The starting design is a 72-residue minibinder, four helices with a long loop after the second, set against the asymmetrical bis(5'-nucleosyl)-tetraphosphatase from Chlamydiota.

Target sequence: MKEQSFGVIPLRRGDGEWEILLVLHGKGHWAFPKGHPEEGETPQETATRELFEETALTVKRQLFSQPLKEHYFFKREGGVVEKNVTYLLAEVEGEVEIQVEEISDFRWIPLIQAERLATFPETKRLIQQLQEIGLS

Starting design: QAELEAEAEEVLAKHFGKYYNILTPEEQQLFIKAFIESLSDPDYPGFSEDSPDETLKKYSPELAKIIKKKLQ

Backbone model:
Amino acid sequence: MKEQSFGVIPLRRGDGEWEILLVLHGKGHWAFPKGHPEEGETPQETATRELFEETALTVKRQLFSQPLKEHYFFKREGGVVEKNVTYLLAEVEGEVEIQVEEISDFRWIPLIQAERLATFPETKRLIQQLQEIGLS
Amino acid sequence: QAELEAEAEEVLAKHFGKYYNILTPEEQQLFIKAFIESLSDPDYPGFSEDSPDETLKKYSPELAKIIKKKLQ
């Protein structure tokens, strides 16, 4: 069984450096905002809608043309699920207002420090990829 | 269960082939078992296609060492 989600890796410009938003999903995992597509949505429409619903943030501009991806497996009723998550890398704007049903906390952190806050190896790997892209 | 093991083997052969296919049949059974154990936490992403090492260290550290040696 295959499942897809789309999200935004949210960045903002701090004093001389990029900051990245991590959200605490449920009670256990620091990662990026994401969710399932609704009928008729493009991947970009899903990503921006989920960002707004979970954090009240909006996309200011896209920072990188290629999507960033996570790929992993978990078990659900009926067997193994293959999960793909595709992220838009974007500068965002607004003040964070978390959707408490899904997100229990949030933190803006300098990009160079963010890997240690991320819970999962896949999220840490994405943060490493961001640093290799060389955002200006 | 046998159905879950067969499904896990299919996933490992298809998506983790460069790690799975260099193993003996006994080592492959260890990989299948570790993979299935990783699925028990629905909020923890199990194996990544590109970096299974951290997950293997958690569920089968001996297998993680074997794979590392074979890929050197």

None of these binders has been made or assayed, so every structure and binding effect is a prediction.

The binder's first two helices gather Val11, His15, Phe16, Phe35 and Leu39 around Phe73, on a strand of the target. Its loop runs past the target's Tyr72 toward Phe120 and Glu122, where Ser48 of the binder makes a hydrogen bond. Each variant is compared with the template, the best design up to that point. Mutations are always in the binder, and every residue named from position 70 upward is the target's.

The first variant has valine in place of Phe16, which rests on the target's Phe73, and glutamate in place of Phe47, a loop residue that grazes His71, Tyr72 and Phe73. It ranks worse. The complex cannot be modelled reliably, but removing two aromatic rings, one in exchange for a charge, plausibly weakens the nonpolar surface that meets Phe73.

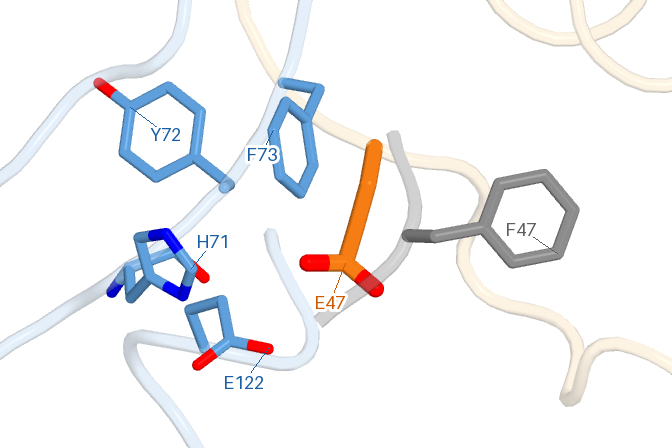
Glutamate in place of Phe47 near the target's His71, Tyr72, Phe73 and Glu122, with the old side chain gray, the new one orange and the target's residues blue. Throughout, dashed lines are the polar contacts of just the one model drawn; the description keeps to bonds found in a majority of the models.

Isoleucine in place of Tyr44 changes a loop residue lying against the target's Phe120, and comes with asparagine in place of Thr55, which has no lasting contact in helix 3. The predicted effect is positive, and this becomes the template. Ile44 still meets Phe120, while Asn55 brushes Glu122. Nearby, the binder gains backbone hydrogen bonds to Lys75 and Tyr72 and a salt bridge from Asp41 to the target's Lys27, though Ser48 loses its bond. The loop seems to settle differently, through either mutation or both.

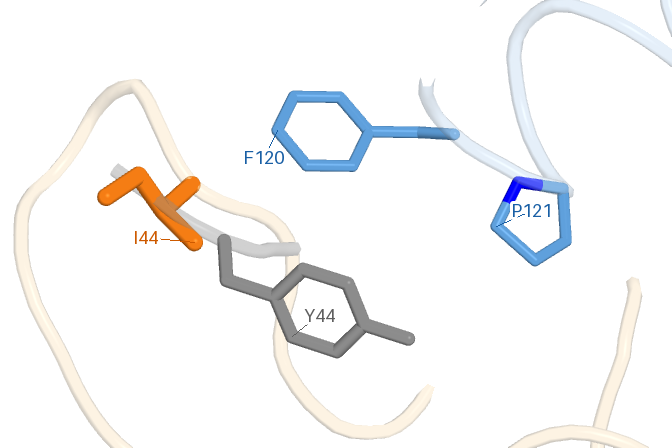
Isoleucine in place of Tyr44, beside the target's Phe120 and Pro121.

Next come isoleucine in place of Ser38, a helix 2 position off the interface, and glutamine in place of Pro45, which sits against the target's Tyr72, Phe120 and Glu122. The predicted gain is large, and both are carried forward. Gln45 keeps the aromatic contacts and hydrogen-bonds to Glu122, while Leu39 takes over a backbone bond to Lys75 from Ser40. Glutamine probably suits this spot because its methylenes can lie along rings while its amide reaches a carboxylate. Ile38 stays clear of the target but may steady its helix, and the two contributions cannot be separated.

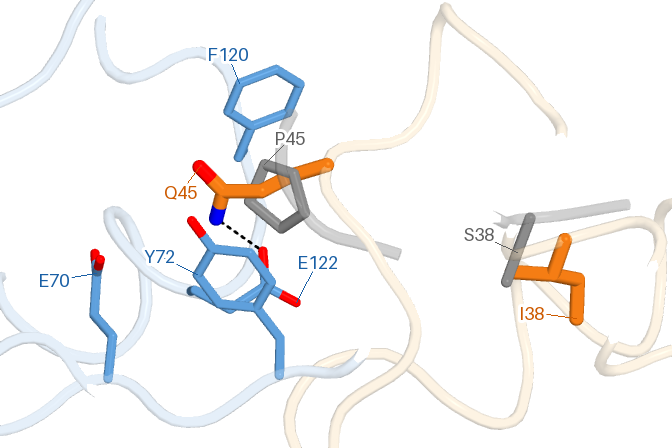
Glutamine in place of Pro45 and isoleucine in place of Ser38, with the target's Glu70, Tyr72, Phe120 and Glu122.

Another variant puts alanine in place of Lys14, serine in place of Ile38 and tyrosine in place of Ile44. Only Ile44 reaches the target, lightly, at Phe120. Predicted binding is greatly reduced. Tyr44 now leans on Pro121, and the bond from Gln45 to Glu122 disappears. Glutamine at 45 thus appears to need suitable surroundings to hold its position.

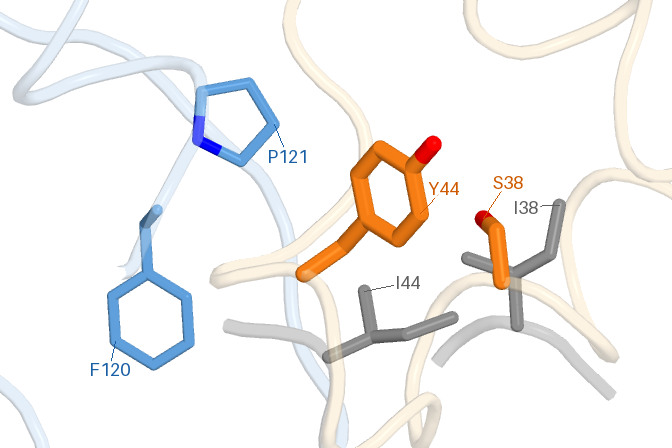
Tyrosine in place of Ile44 and serine in place of Ile38, with the target's Phe120 and Pro121.

Asparagine in place of Gln1, at the amino terminus, and arginine in place of Gln28, in helix 2, alter residues that make no regular contact with the target. Predicted binding is essentially unchanged, and the template stays. Neither new side chain engages the target. Ser48 trades its bond to Glu122 for one to the backbone of His71, apparently at little cost.

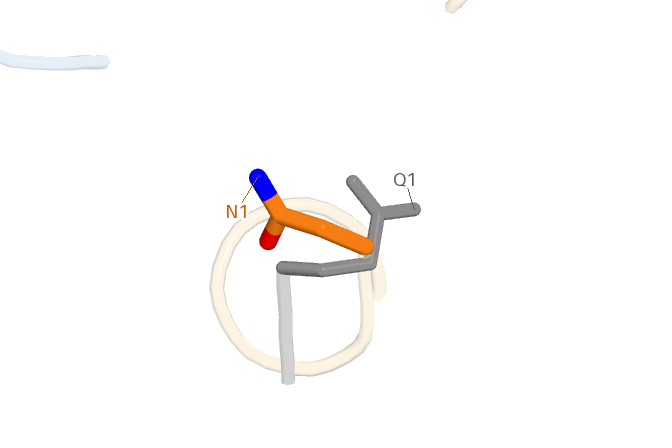
Asparagine in place of Gln1, with no target residue near enough to draw.

The binder's Leu39 nestles among Phe73, Phe74, Lys75 and Val80, while its Ser48 touches Tyr72 and hydrogen-bonds to Glu122. With asparagine in place of Leu39 and arginine in place of Ser48, the design ranks far worse. No trustworthy placement emerges. An amide is probably a poor substitute in leucine's largely nonpolar site, and arginine, although opposite in charge to Glu122, may be too long for the space serine fills.

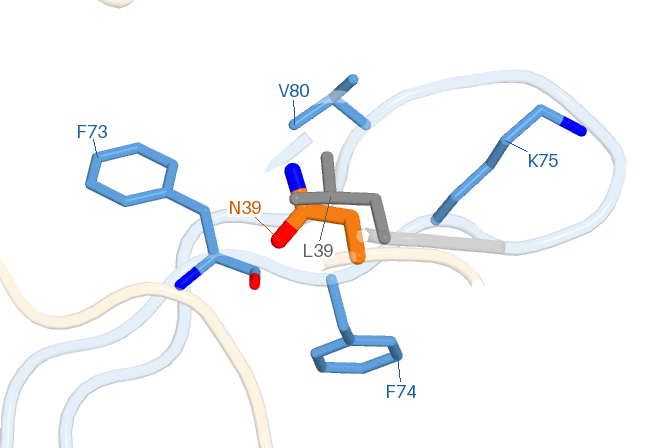
Asparagine in place of Leu39, among the target's Phe73, Phe74, Lys75 and Val80.

Glycine in place of the noncontacting Ile38 is paired with leucine in place of Gln45, the residue spanning the target's Tyr72, Phe120 and Glu122. The pair is predicted to impair binding severely. Leu45 touches all three but cannot donate a hydrogen bond, and the binder's Asp50 withdraws from Pro121 and Glu122. Nonpolar contact alone may be insufficient here, though glycine could also loosen helix 2.

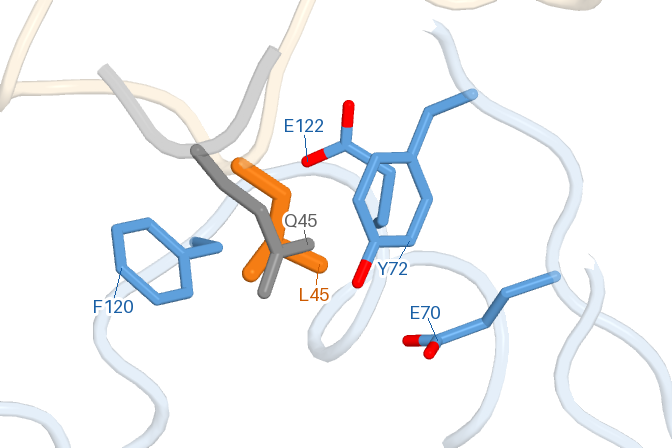
Leucine in place of Gln45, with the target's Glu70, Tyr72, Phe120 and Glu122.

Alanine in place of Gln45 alters the same contacts, this time with arginine in place of His15, a helix 1 residue against the target's Phe73. The result is a large predicted loss. With the binder's position left uncertain, one can only infer that alanine is too short to span the site, and that a flexible, charged arginine may cover Phe73 less well than a ring.

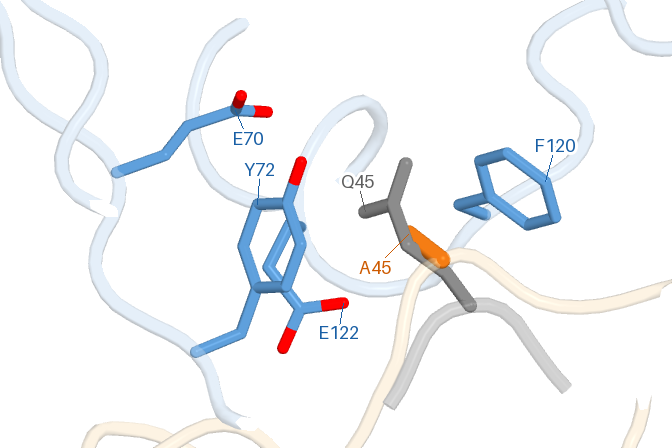
Alanine in place of Gln45, near the target's Glu70, Tyr72, Phe120 and Glu122.

One variant combines phenylalanine in place of Glu7, tyrosine in place of Phe47 and leucine in place of Ser48. In the template, Glu7 lies on the target's Val80, Phe47 pairs backbone to backbone with Phe73, and Ser48 bonds to Glu122. The predicted effect is strongly negative, and the model finds no dependable arrangement. All three side chains grow and serine's hydroxyl is gone, so crowding and a lost hydrogen bond are both candidates.

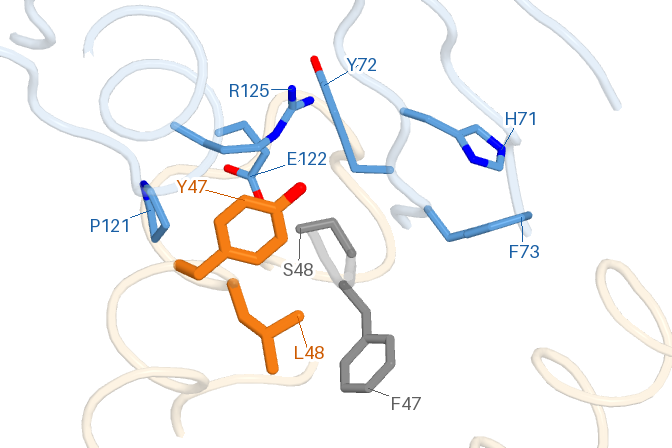
Leucine in place of Ser48 and tyrosine in place of Phe47, laid onto the template's pose near the target's His71, Tyr72, Phe73 and Glu122.

Methionine in place of Phe47 and aspartate in place of Ser48 revisit the partners of Phe73 and Glu122, alongside asparagine in place of Ser51, which touches the target's Pro121 from helix 3. This variant ranks far worse. Met47 preserves the backbone bond, but Asp48 brings negative charge close to Glu122, and both Asp50 and Asn51 lose touch with Pro121. Repulsion likely pushes this stretch away from the target's helix.

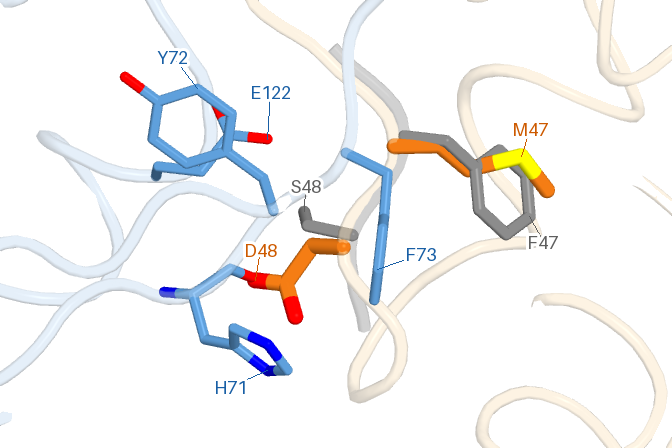
Aspartate in place of Ser48 and methionine in place of Phe47, with the target's His71, Tyr72, Phe73 and Glu122.

Tyrosine in place of Gln45, the donor to the target's Glu122, is tried with alanine in place of Ile38, away from the interface. Predicted binding falls sharply. Tyr45 meets Tyr72 and Phe120 but makes no bond to Glu122, and Ser48 leaves Tyr72. Its rigid ring may aim the hydroxyl poorly. Because alanine favors helices, any role of Ile38 may involve its bulk as well.

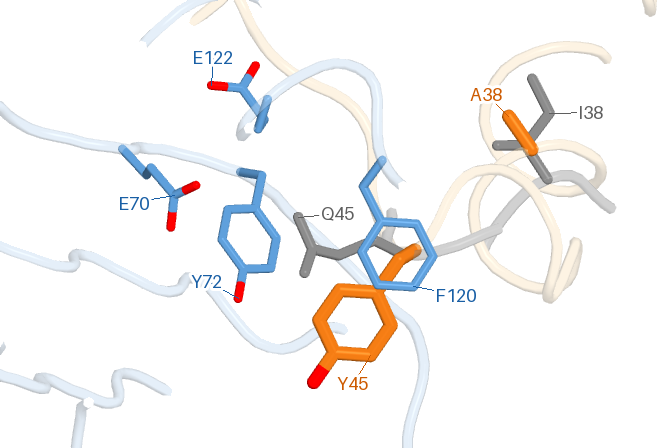
Tyrosine in place of Gln45 and alanine in place of Ile38, with the target's Glu70, Tyr72, Phe120 and Glu122.

The next variant carries glutamate in place of Val11, methionine in place of Leu39 and serine in place of Gly46. Val11 and Leu39 both cover the target's Phe73, while Gly46 skims Tyr72, Phe73, Phe74 and Glu122. These mutations are predicted to impair binding greatly, and they leave the docking unresolved. A carboxylate against Phe73 is one plausible cause, and a side chain where the loop passes so near the strand is another.

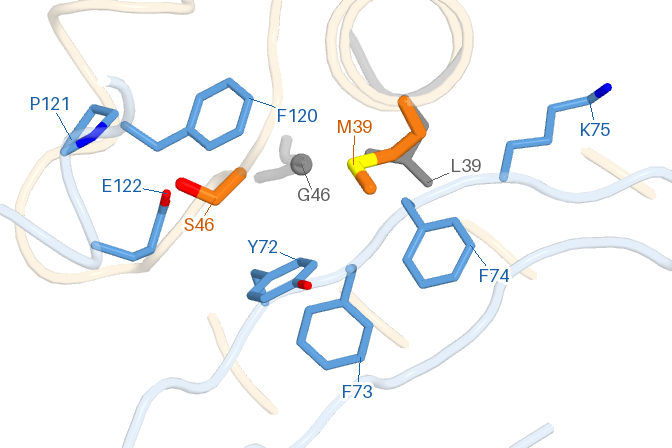
Methionine in place of Leu39 and serine in place of Gly46, laid onto the template's pose beside the target's Tyr72, Phe73, Phe74 and Lys75.

Glycine in place of Ser40, tyrosine in place of Ile44 and phenylalanine in place of Asn55 affect the margins: Ser40 grazes the target's Lys75, Ile44 grazes Phe120, and Asn55 stands apart. The predicted loss is large. The mutated positions make much the same contacts as before, yet the hydrogen bonds from Gln45 to Glu122 and Phe47 to Phe73 vanish. Both variants that restore Tyr44 lose the Gln45 bond, which hints that its ring disturbs the loop, although neither isolates it.

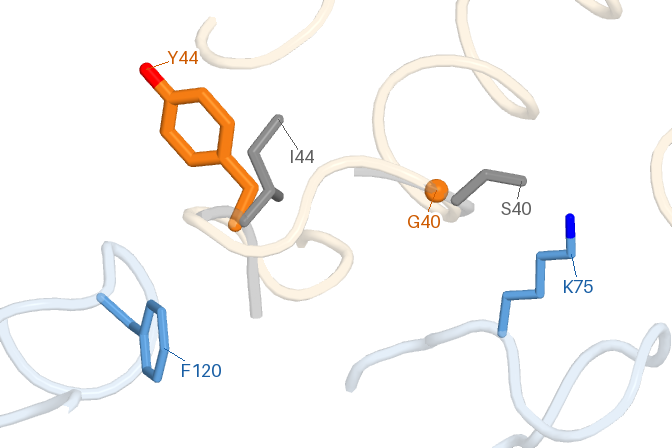
Tyrosine in place of Ile44 and glycine in place of Ser40, with the target's Lys75 and Phe120.

Lysine in place of Gln29, methionine in place of Pro52 and leucine in place of Ala64 fall in helices 2, 3 and 4, none in sustained contact with the target. Predicted binding is greatly improved, making this the template. The new side chains also stay off the target, but Ser51 gains a hydrogen bond to Glu122, Asp50 no longer sits unfavorably near that carboxylate, and Leu39 gives up its backbone bond. The contacts explain the gain only in part. Removing proline may let helix 3 position Ser51 better, or the binder's own packing may improve.

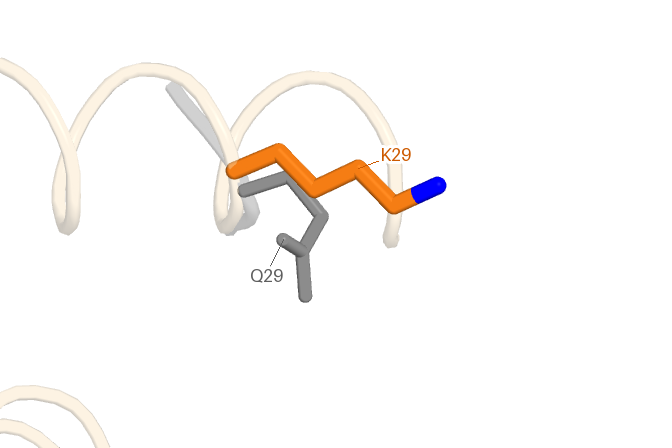
Lysine in place of Gln29, with no part of the target close enough to appear.

Tryptophan in place of Leu39 enlarges the residue among the target's Phe73, Phe74, Lys75 and Val80. It is joined by glutamate in place of Asp50, which lies against Pro121 and Glu122 and forms a salt bridge with Arg125. The predicted effect is negative. Trp39 loses Phe73 and Val80, while Glu50 keeps the salt bridge but brings its charge near Glu122. The indole probably fits poorly, and the longer acid may add repulsion.

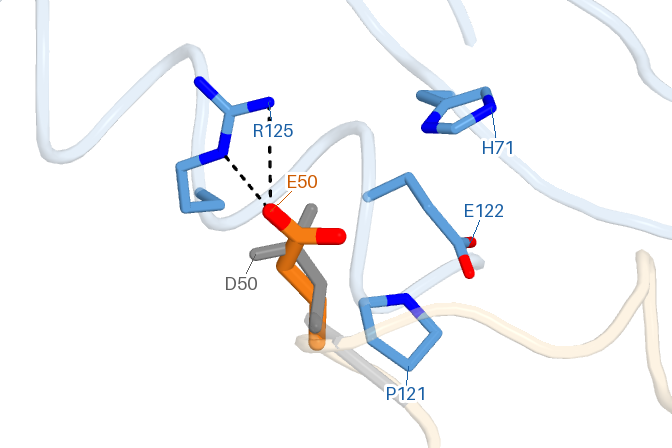
Glutamate in place of Asp50, with the target's His71, Pro121, Glu122 and Arg125.

With tyrosine in place of Phe35 and tryptophan in place of Phe47, two partners of the target's Phe73 change, one a ring contact and the other a backbone bond. The variant ranks worse. Trp47 retains the bond, but Tyr35 only brushes Phe73 and Val80, and Leu39 slips off Phe73 and Lys75. The larger rings seem to unsettle a closely fitted cluster.

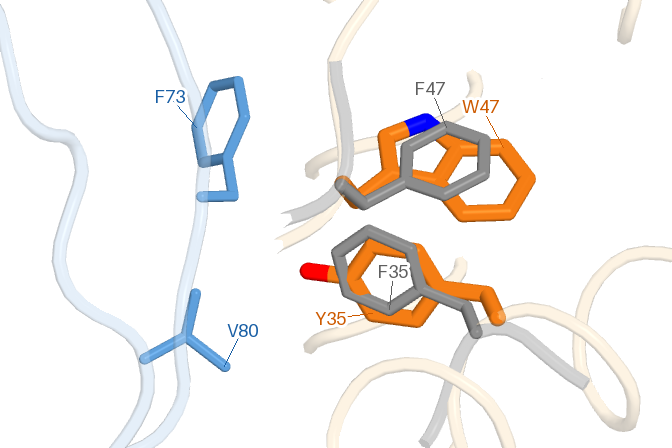
Tryptophan in place of Phe47 and tyrosine in place of Phe35, with the target's Phe73 and Val80.

Isoleucine in place of Val11, leucine in place of Gly46 and histidine in place of Ser51 add bulk at three sites. Val11 touches the target's Phe73, Gly46 skirts the strand, and Ser51 meets Pro121 and bonds to Glu122. Predicted binding is much reduced. Ile11 also reaches Val80 and Leu46 lies on Tyr72, but Gln45 loses Tyr72, Leu39 loses Phe73, and His51 makes no bond to Glu122. The new contacts appear to displace more useful ones.

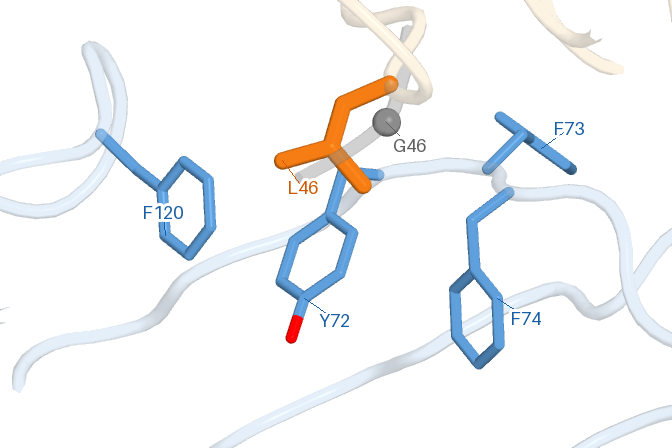
Leucine in place of Gly46, with the target's Tyr72, Phe73, Phe74 and Phe120.

Tyrosine in place of Val11, over the target's Phe73, accompanies tryptophan in place of Asp50, the salt-bridge partner of Arg125. A large predicted loss follows. Tyr11 adds contact with Val80 and a hydrogen bond to the backbone of the target's Met1. Trp50 lies against Arg125, but without the charge pairing or the contacts with Pro121 and Glu122, which likely outweigh those additions.

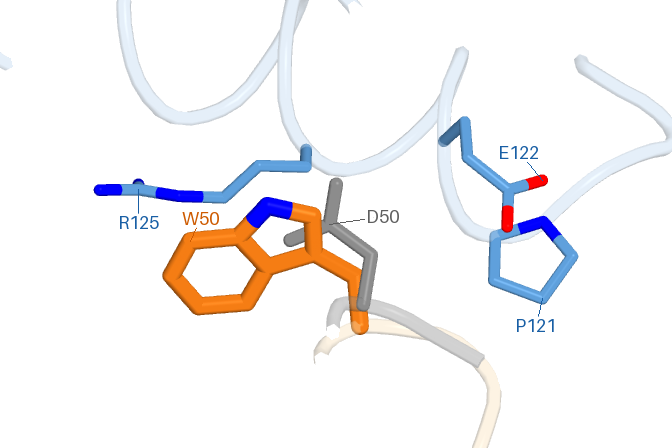
Tryptophan in place of Asp50, with the target's Pro121, Glu122 and Arg125.

The best design overall carries Lys29, Ile38, Ile44, Gln45, Met52, Asn55 and Leu64. It ranks far better than the start, and its interface is predicted with confidence.

Final design: QAELEAEAEEVLAKHFGKYYNILTPEEQKLFIKAFIEILSDPDIQGFSEDSMDENLKKYSPELLKIIKKKLQ

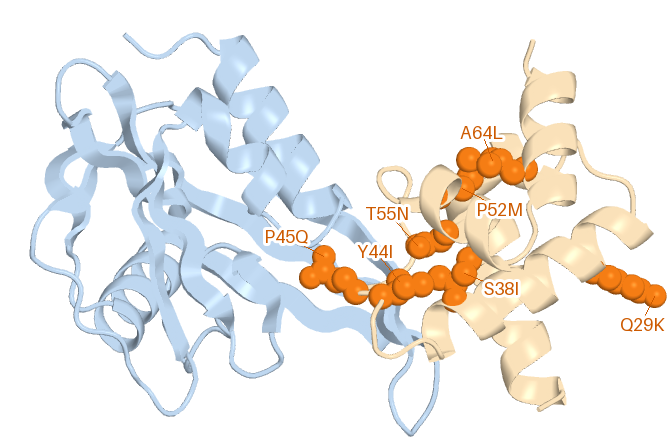
The final complex, with the target pale blue, the binder pale orange and the side chains that differ from the start as orange spheres.

The predictions favor a binder that joins two patches of this target. At the strands, Phe73 is best enclosed by closely fitted, mostly nonpolar side chains, here the binder's Val11, His15, Phe16, Phe35 and Leu39. Leu4 and Glu7 extend the contact to Lys75 and Val80, while Phe47 pairs with the strand's backbone and Gly46 lets the loop pass close by. At the target's helix, the preference is for neutral hydrogen-bond donors to Glu122, namely a glutamine at 45 that also covers Tyr72 and Phe120 and serines at 48 and 51, together with a short acid at 50 for Arg125.

The predictions disfavor new charges or larger rings around Phe73, extra negative charge beside Glu122, side chains at 46 and bulky replacements for the serines. They also favor keeping isoleucine at 38 and 44 and the combination of Lys29, Met52 and Leu64, which probably support the interface indirectly. Since every variant changes several residues at once, these preferences are firmer as a pattern than at any single position.